On one face of the target, a DinB family protein from Alishewanella, a leucine sits where two loops of the binder can reach it at once. The binder is a nanobody of 122 residues, numbered here simply from the first residue of its chain.

Target sequence: MLDKILEQNRQQLDVIDAILRQVSAADYQKVLALPGEPSVGKHVRHVLGHYQQLQQGLQTGMLDYRQRERQQLIETNPLAALGLLQQQLDWLATLAGCEAIPIFHYQCAEGKGHSCLLRELDFVASHTVHHLAILQIVLLQLGYQLPAEAGVHSSTLEYRRCAP
Starting nanobody: QVQLVESGGGSAQPGGSLRLSCAVSGSIFAVLAMGWFRQAPGKQRELVARIENHEREINYADSVKGRFTISRDNGWNTVYLQSNSLKPEDSAVYYCNVEAFLNGDDKLYEYWGQGTQVTVSS

A model of the two together, with the target as the first chain:
Amino acid sequence: MLDKILEQNRQQLDVIDAILRQVSAADYQKVLALPGEPSVGKHVRHVLGHYQQLQQGLQTGMLDYRQRERQQLIETNPLAALGLLQQQLDWLATLAGCEAIPIFHYQCAEGKGHSCLLRELDFVASHTVHHLAILQIVLLQLGYQLPAEAGVHSSTLEYRRCAP
Amino acid sequence: QVQLVESGGGSAQPGGSLRLSCAVSGSIFAVLAMGWFRQAPGKQRELVARIENHEREINYADSVKGRFTISRDNGWNTVYLQSNSLKPEDSAVYYCNVEAFLNGDDKLYEYWGQGTQVTVSS
């Protein structure tokens, strides 16, 4: 179960990797005249920021995605984002084959709760799907092509691979 | 603020082995490359081996291919050079090199260690 969700997270981050290698530095930062004023860099920052908080929460035992610090470098510099992404992929690889699923605390509006790595990996994967869907729209407006599988949930992806 | 600490240098006989290590510390946002260079007396500094994060690529100088192996830890905090089948011509000062972004800075910086001497008896 953990290995399956780790693979899903890795596959989705591989799509971010491909985006970062394809998009020019100028287009990465370009803010489009669409609702929410998106840029490629803003949505990459949201994705990588969640992985940073999950990694930090696993280390400290306390997870709070609301404490995510905005890192301008991720939003503006695709080379820096690539460096961080590769380190996050290496971190995810260290979790493979783990038999004990870590449990940690999280902060919510009503107090403190508990969560586990499996639940949080599933959450950040789903969150990434939403940002990839927006990224597909942004990149098409900038004149780029994305793999057909970008922004598609893991279950839908398996269906497409099984269907001829 | 970034510190590179090299170790593992010293003397070896021809055909021997040495393992160099370089520990990297400081307020680093992301490491893009780690590597080893060397400089013999009267010669220019030359690349020995390099690992690039964003290219997922390892490069070796022709003179060390098949004899030297570069590796790193998963956290990008330490880079190693396993130097086998040493020859007298491998005698040099070996320098650790790191390219990184720092926290709160948008520039890519290059850092060098102080160097560690490798001497292979003739």

That leucine is the target's L73. In the starting design, F29 from CDR1 and F101 from CDR3 both pack on it. Around this greasy centre lie the target's I74, L79, A80 and L84, and a more polar edge holds D17, R21, Q86 and D90. There, the binder's R56 pairs with D17 and its R72 with D90.

Structures and effects on binding alike are computed, not measured: a model predicts each complex, and the effect is judged from how well it rates the interface. Each variant alters the best design so far, and its substitutions are kept only if it is predicted to bind better.

### Variant 1: F29Y/A30V/F101Y

Two CDR1 residues and one CDR3 residue change together. The predicted effect is positive, and all three substitutions are carried forward. F29 packs on the target's L73, I74, A80 and L84; Y29 keeps L73 and I74, and adds packing on Q71 and a hydrogen bond to Q52. Y101 gains a hydrogen bond to N77 while still packing on L73 and A80. V30 reaches L84 as well as G83. Tyrosine probably suits this mixed surface because it is aromatic yet can hydrogen-bond, though the three effects cannot be separated.

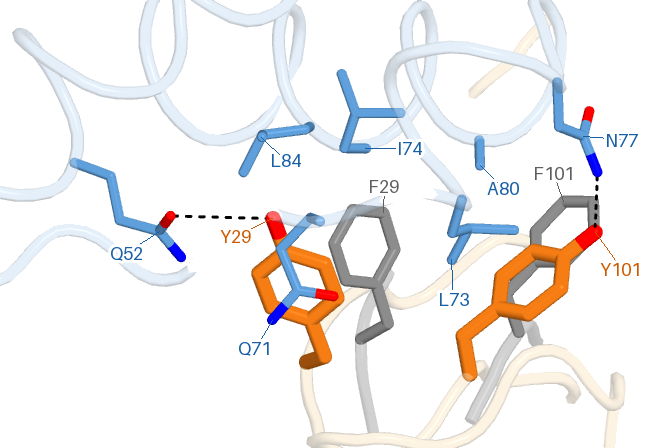
F29Y and F101Y beside the target's Q52, Q71, L73, I74, N77, A80 and L84, with old side chains gray, new ones orange and target residues blue. Throughout, dashed lines are the polar contacts of just the one model drawn; the text goes by what most predictions agree on, which may be fewer bonds.

### Variant 2: L32W

In CDR1, L32 becomes the much larger tryptophan. Here the predicted effect is negative, so L32 stays. The leucine makes only light contact with the target's L79 and G83, and the model finds no reliable placement for the variant. Tryptophan's bulk may be hard to accommodate.

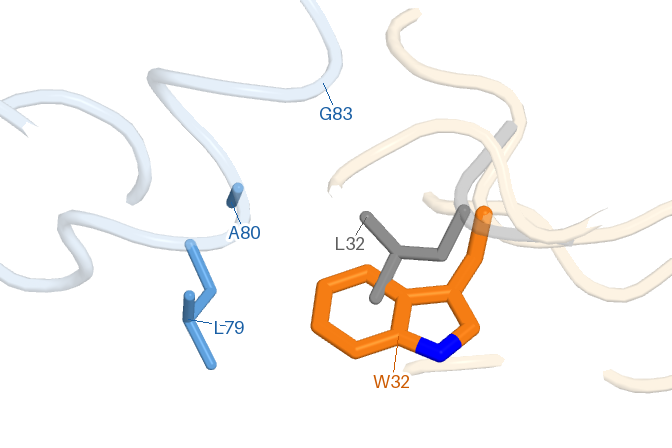
L32W beside the target's L79, A80 and G83.

### Variant 3: N53S/H54D/Y101W

This variant joins two CDR2 substitutions to one in CDR3. Its predicted effect is strongly negative, and none is kept. In the best design so far, N53's side chain hydrogen-bonds to the backbone of G83, H54 packs on L79, and Y101 holds L73, A80 and N77. The variant's own pose is too uncertain to read. A charged aspartate is a poor match for L79, which may contribute, but no single substitution can be blamed.

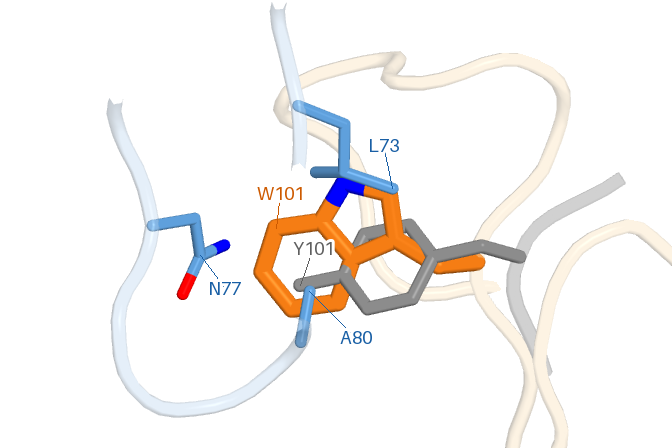
Y101W, laid onto the earlier design's pose, beside the target's L73, N77 and A80.

### Variant 4: Y29W/N53R/N103T

One substitution falls in each CDR. Once more the predicted effect is strongly negative, and the best design so far is unchanged. Y29 bonds to Q52 and packs on Q71, L73 and I74; N53 touches G83 and Q86; N103 only grazes E69. None of the replacements can be placed with confidence. Tryptophan is bulkier than tyrosine and may fit less well, but the larger, charged R53 could matter just as much.

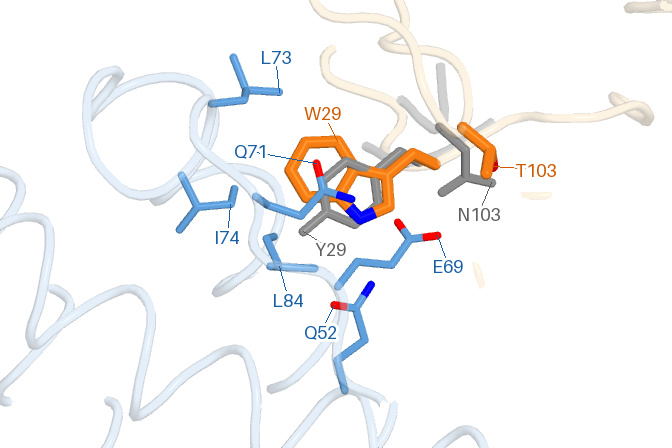
Y29W and N103T, laid onto the earlier design's pose, beside the target's Q52, E69, Q71, L73, I74 and L84.

### Variant 5: H54M

A single CDR2 substitution replaces histidine with methionine. The predicted effect is neutral, and H54 is retained. H54 packs on the target's L79; M54 packs on both L79 and L82, and its backbone hydrogen-bonds to R21. Methionine is nonpolar, which suits the leucines, yet the added contacts bring no predicted gain.

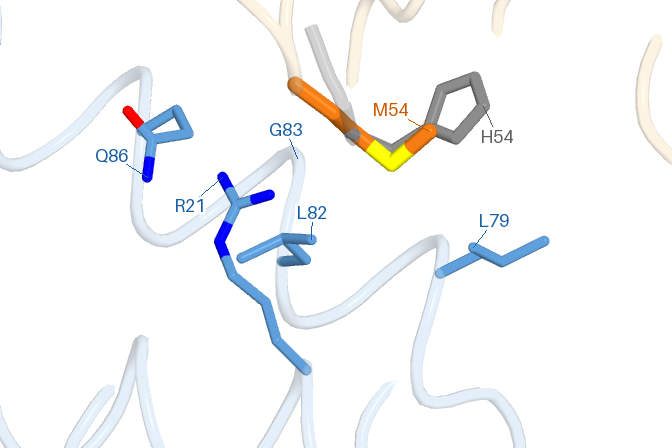
H54M beside the target's R21, L79, L82, G83 and Q86.

### Variant 6: Y29D/V31F/G104D

Two acids and a phenylalanine enter, at two CDR1 positions and one in CDR3. The model assigns a negative effect, so the substitutions are dropped. D104 gains packing on Q71 and Q72 and hydrogen bonds to the backbone of Q72 and L73. F31 keeps the backbone hydrogen bond to Q87 that V31 makes. D29, however, has lost Y29's contacts with Q52, Q71, L73 and I74, leaving only a backbone hydrogen bond to Q87. A small, charged side chain cannot replace an aromatic ring against leucine and isoleucine, which probably outweighs the gains at D104.

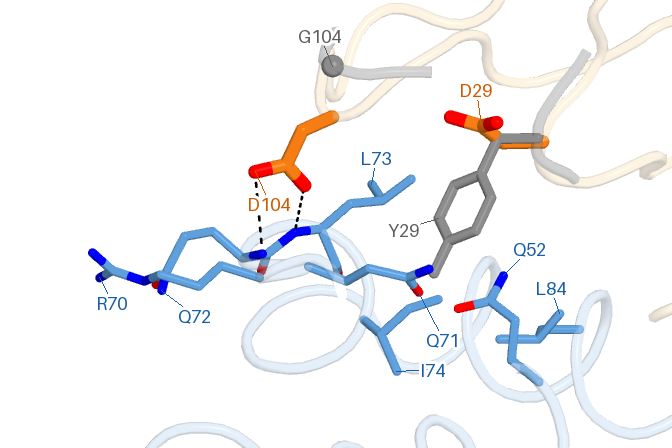
Y29D and G104D beside the target's Q52, R70, Q71, Q72, L73, I74 and L84.

### Variant 7: V30L/L32Y/Y101L

CDR1 changes twice and CDR3 once. A strongly negative effect is predicted, and nothing is carried forward. V30 packs on G83 and L84, L32 sits lightly near L79 and G83, and Y101 combines packing on L73 and A80 with its bond to N77. Leucine at 101 could still pack but could not make that side-chain hydrogen bond. This is one plausible cost among three, since the new pose is unreliable.

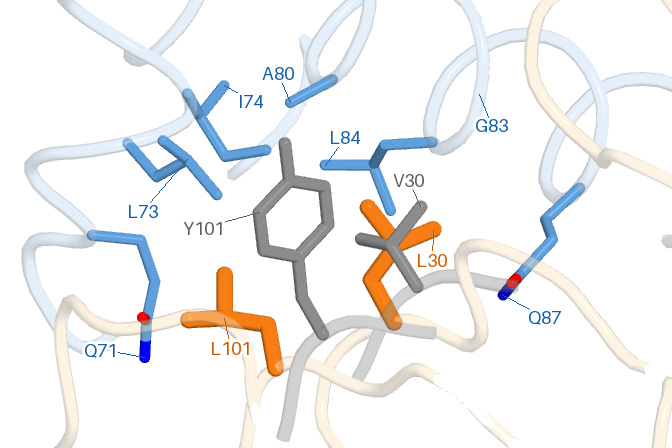
V30L and Y101L beside the target's Q71, L73, I74, A80, G83, L84 and Q87.

### Variant 8: R56V/Y101K/D105P

Here a CDR2 arginine and two CDR3 residues are replaced. The predicted effect is strongly negative; the best design so far stands. At this stage R56 packs on Q86 and lies close to the like-charged R21, while D105 has slight contact with L73. Y101 is the most engaged of the three. Lysine would bring charge and lose the aromatic ring beside L73 and A80, a likely handicap, although no dependable pose shows what each substitution does.

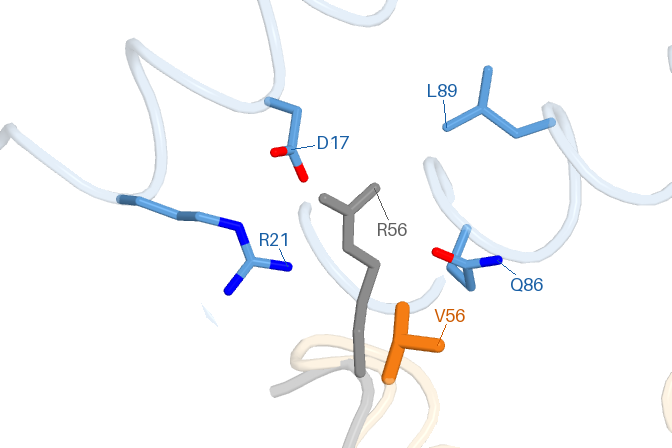
R56V, laid onto the earlier design's pose, beside the target's D17, R21, Q86 and L89.

### Variant 9: V30D/N103F/D106S

One CDR1 residue and two CDR3 residues change. Again the predicted effect is strongly negative, and all three are discarded. V30 packs on G83 and L84, whereas N103 and D106 only brush E69 and L73. The model gives no trustworthy arrangement for the replacements. Aspartate at 30 would set a charge against nonpolar L84, a plausible contributor.

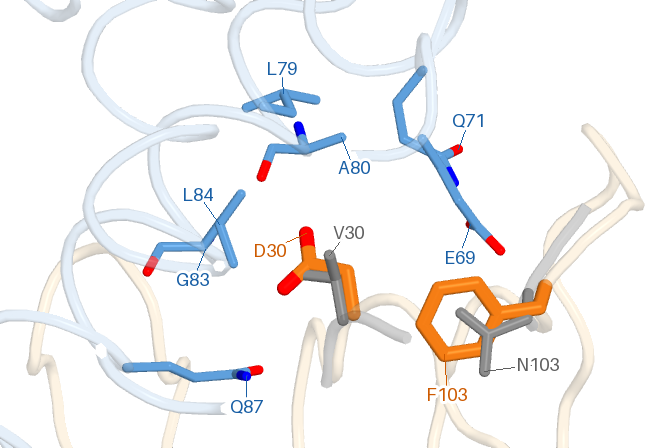
V30D and N103F, laid onto the earlier design's pose, beside the target's E69, Q71, L79, A80, G83, L84 and Q87.

### Variant 10: E55L

This lone CDR2 substitution swaps an acid for a nonpolar leucine. The predicted effect is strongly positive, and L55 joins the best design so far. E55 makes only slight contact with the target's R21; at L55, the backbone hydrogen-bonds to R21. Nearby, H54 shifts its packing from L79 to L82, W76 adds packing on Q86 and D90, and N53 loses its bond to G83. These mixed changes do not fully explain so large a gain.

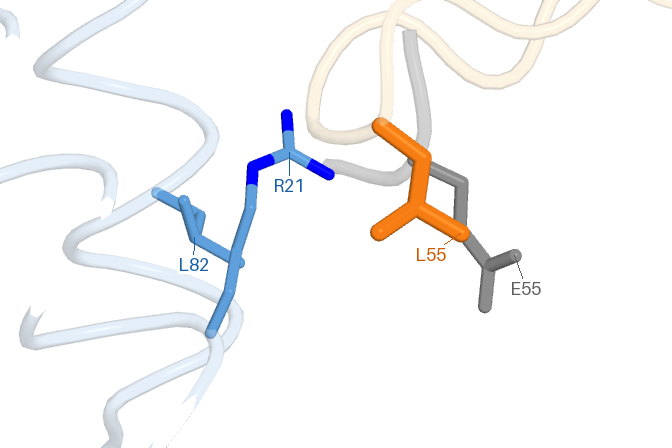
E55L beside the target's R21 and L82.

### Variant 11: D106E

In CDR3, one acid replaces another. The effect is predicted to be neutral, and D106 remains. D106 lightly touches L73, while E106 packs on both Q72 and L73. The longer side chain probably reaches further, but the charge is the same and the extra contact earns nothing in the prediction.

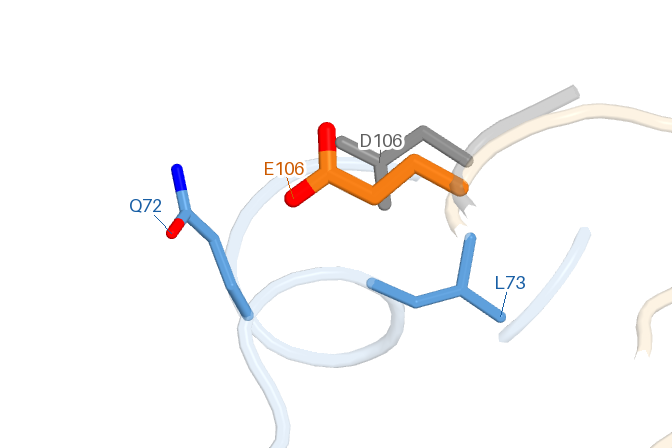
D106E beside the target's Q72 and L73.

### Variant 12: N53I/Y101K/G104N

One CDR2 and two CDR3 residues change. The outcome is a strongly negative predicted effect, so the substitutions are set aside. N53 now has only faint contact with Q86, and G104 has no steady partner, so Y101 has the most to lose: L73, A80 and N77. As before, lysine lacks the ring that packs there. The uncertain pose leaves the other two substitutions unjudged.

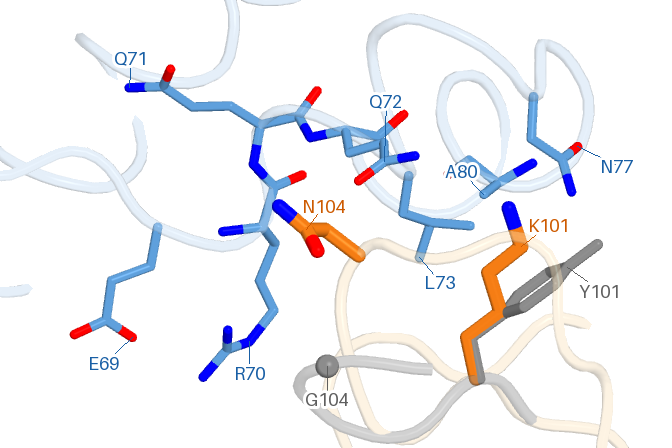
Y101K and G104N, laid onto the earlier design's pose, beside the target's E69, R70, Q71, Q72, L73, N77 and A80.

### Variant 13: N53P/N103L/Y109R

A CDR2 proline arrives with two CDR3 substitutions. The predicted effect is positive, and all three are carried forward. Direct contacts are sparse: P53 still only skims Q86, L103 lightly meets E69 and Q71, and R109 has no steady target contact. Elsewhere, Y29 adds packing on L84, and R56 gains a salt bridge with D17 but gives up its contacts with Q86. That charge pairing may help, but the contacts do not show which substitution matters.

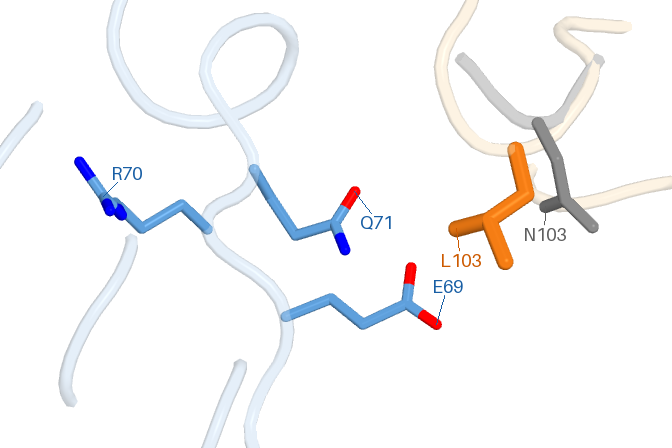
N103L beside the target's E69, R70 and Q71.

### Variant 14: V30W/H54Q/R56Y

One CDR1 and two CDR2 residues change. A strongly negative effect is predicted, and the earlier residues stay. V30 packs on A80, G83 and L84; H54 packs on L82, with its backbone bonded to R21; R56 pairs with D17. Tyrosine has no positive charge to offer D17, a probable loss, but bulky W30 could also disrupt the fit. No reliable pose settles the matter.

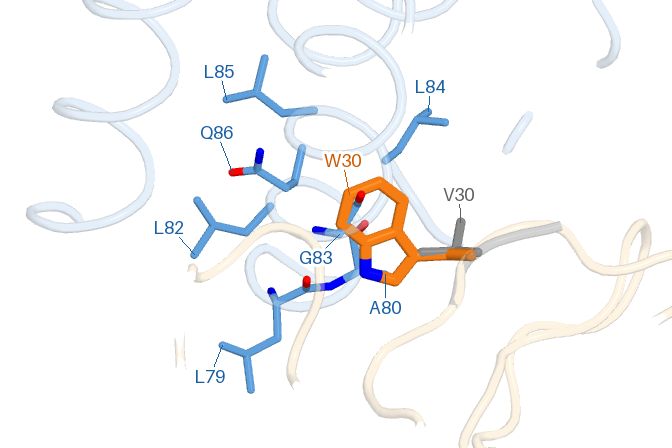
V30W, laid onto the earlier design's pose, beside the target's L79, A80, L82, G83, L84, L85 and Q86.

### Variant 15: Y29A/R56K/L103P

Each CDR changes once. The predicted effect is strongly negative, and none of the three is kept. K56 preserves the salt bridge with D17 and the packing on R21, while P103 loses only L103's light contacts. A29 barely reaches L73, giving up Q52, Q71, I74, L84 and the backbone bond to Q87. Losing the aromatic side chain is the largest visible change and probably costs the most, though it is not tested alone.

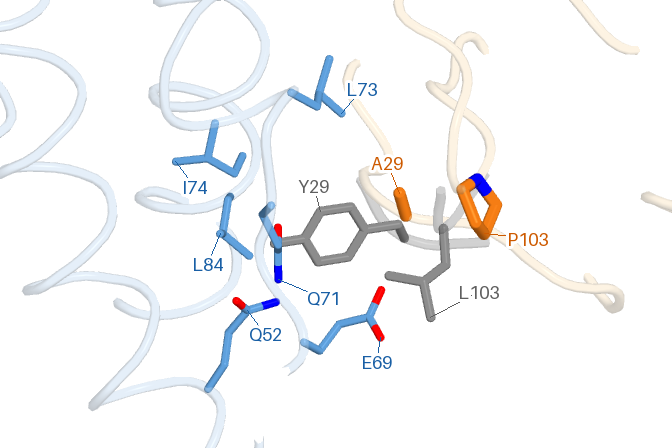
Y29A and L103P beside the target's Q52, E69, Q71, L73, I74 and L84.

### Variant 16: L32F

CDR1's L32 becomes phenylalanine. The predicted effect is negative, and L32 is retained. The leucine lightly touches L79, A80 and G83; F32 keeps only L79, and W76 loses its packing on Q86. The larger aromatic ring seems to suit this spot less well.

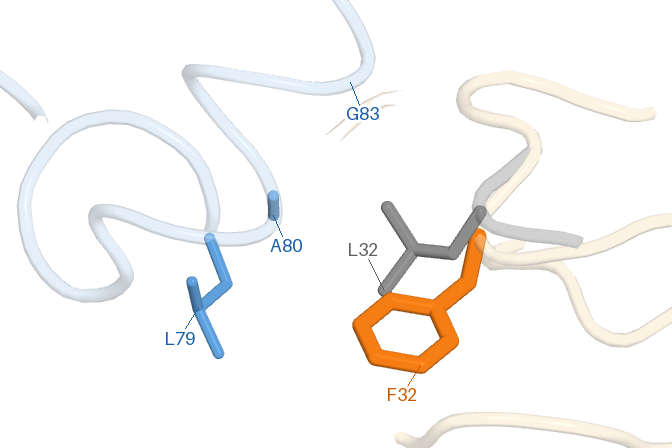
L32F beside the target's L79, A80 and G83.

### The best design and what the target wants

The best design overall is the one reached with N53P/N103L/Y109R, which also carries F29Y/A30V/F101Y and E55L. Compared with the starting nanobody, its predicted effect is strongly positive.

Final nanobody: QVQLVESGGGSAQPGGSLRLSCAVSGSIYVVLAMGWFRQAPGKQRELVARIEPHLREINYADSVKGRFTISRDNGWNTVYLQSNSLKPEDSAVYYCNVEAYLLGDDKLREYWGQGTQVTVSS

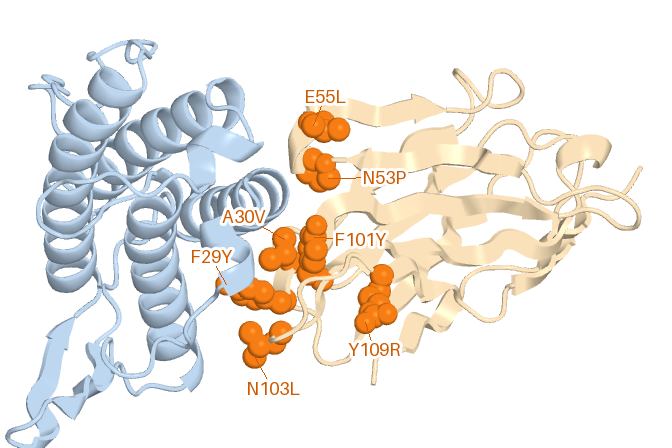
The whole final complex, with the target pale blue, the binder pale orange and the side chains that differ from the start shown as orange spheres.

The predictions favor a binder that covers L73 with aromatic side chains that can also hydrogen-bond. Tyrosine at 29 serves L73, I74 and Q52; tyrosine at 101 serves L73, A80 and N77. Every variant that replaces either one is predicted to be worse, though always alongside other substitutions.

Position 30 seems to want a modest nonpolar residue: valine sits in the best design, while leucine, aspartate and tryptophan appear only in losing combinations. Position 32 favors leucine, and there the evidence is cleaner, since tryptophan and phenylalanine each fail alone.

At the polar edge, a positive charge at 56 can pair with D17. Lysine keeps that pairing, so its losing combination does not count clearly against it. Position 54 tolerates methionine as well as histidine. At 55, leucine is clearly preferred to glutamate, even though the contacts only partly say why. The benefit of P53, L103 and R109 belongs to the group, not to any one of them. R72 and W76, which both engage D90, are never varied, so their importance is untested.

What to avoid, on these predictions, is charge or lost aromatic surface against L73, and extra bulk at 32. More contacts are not a goal in themselves: M54 and E106 add some without any predicted gain.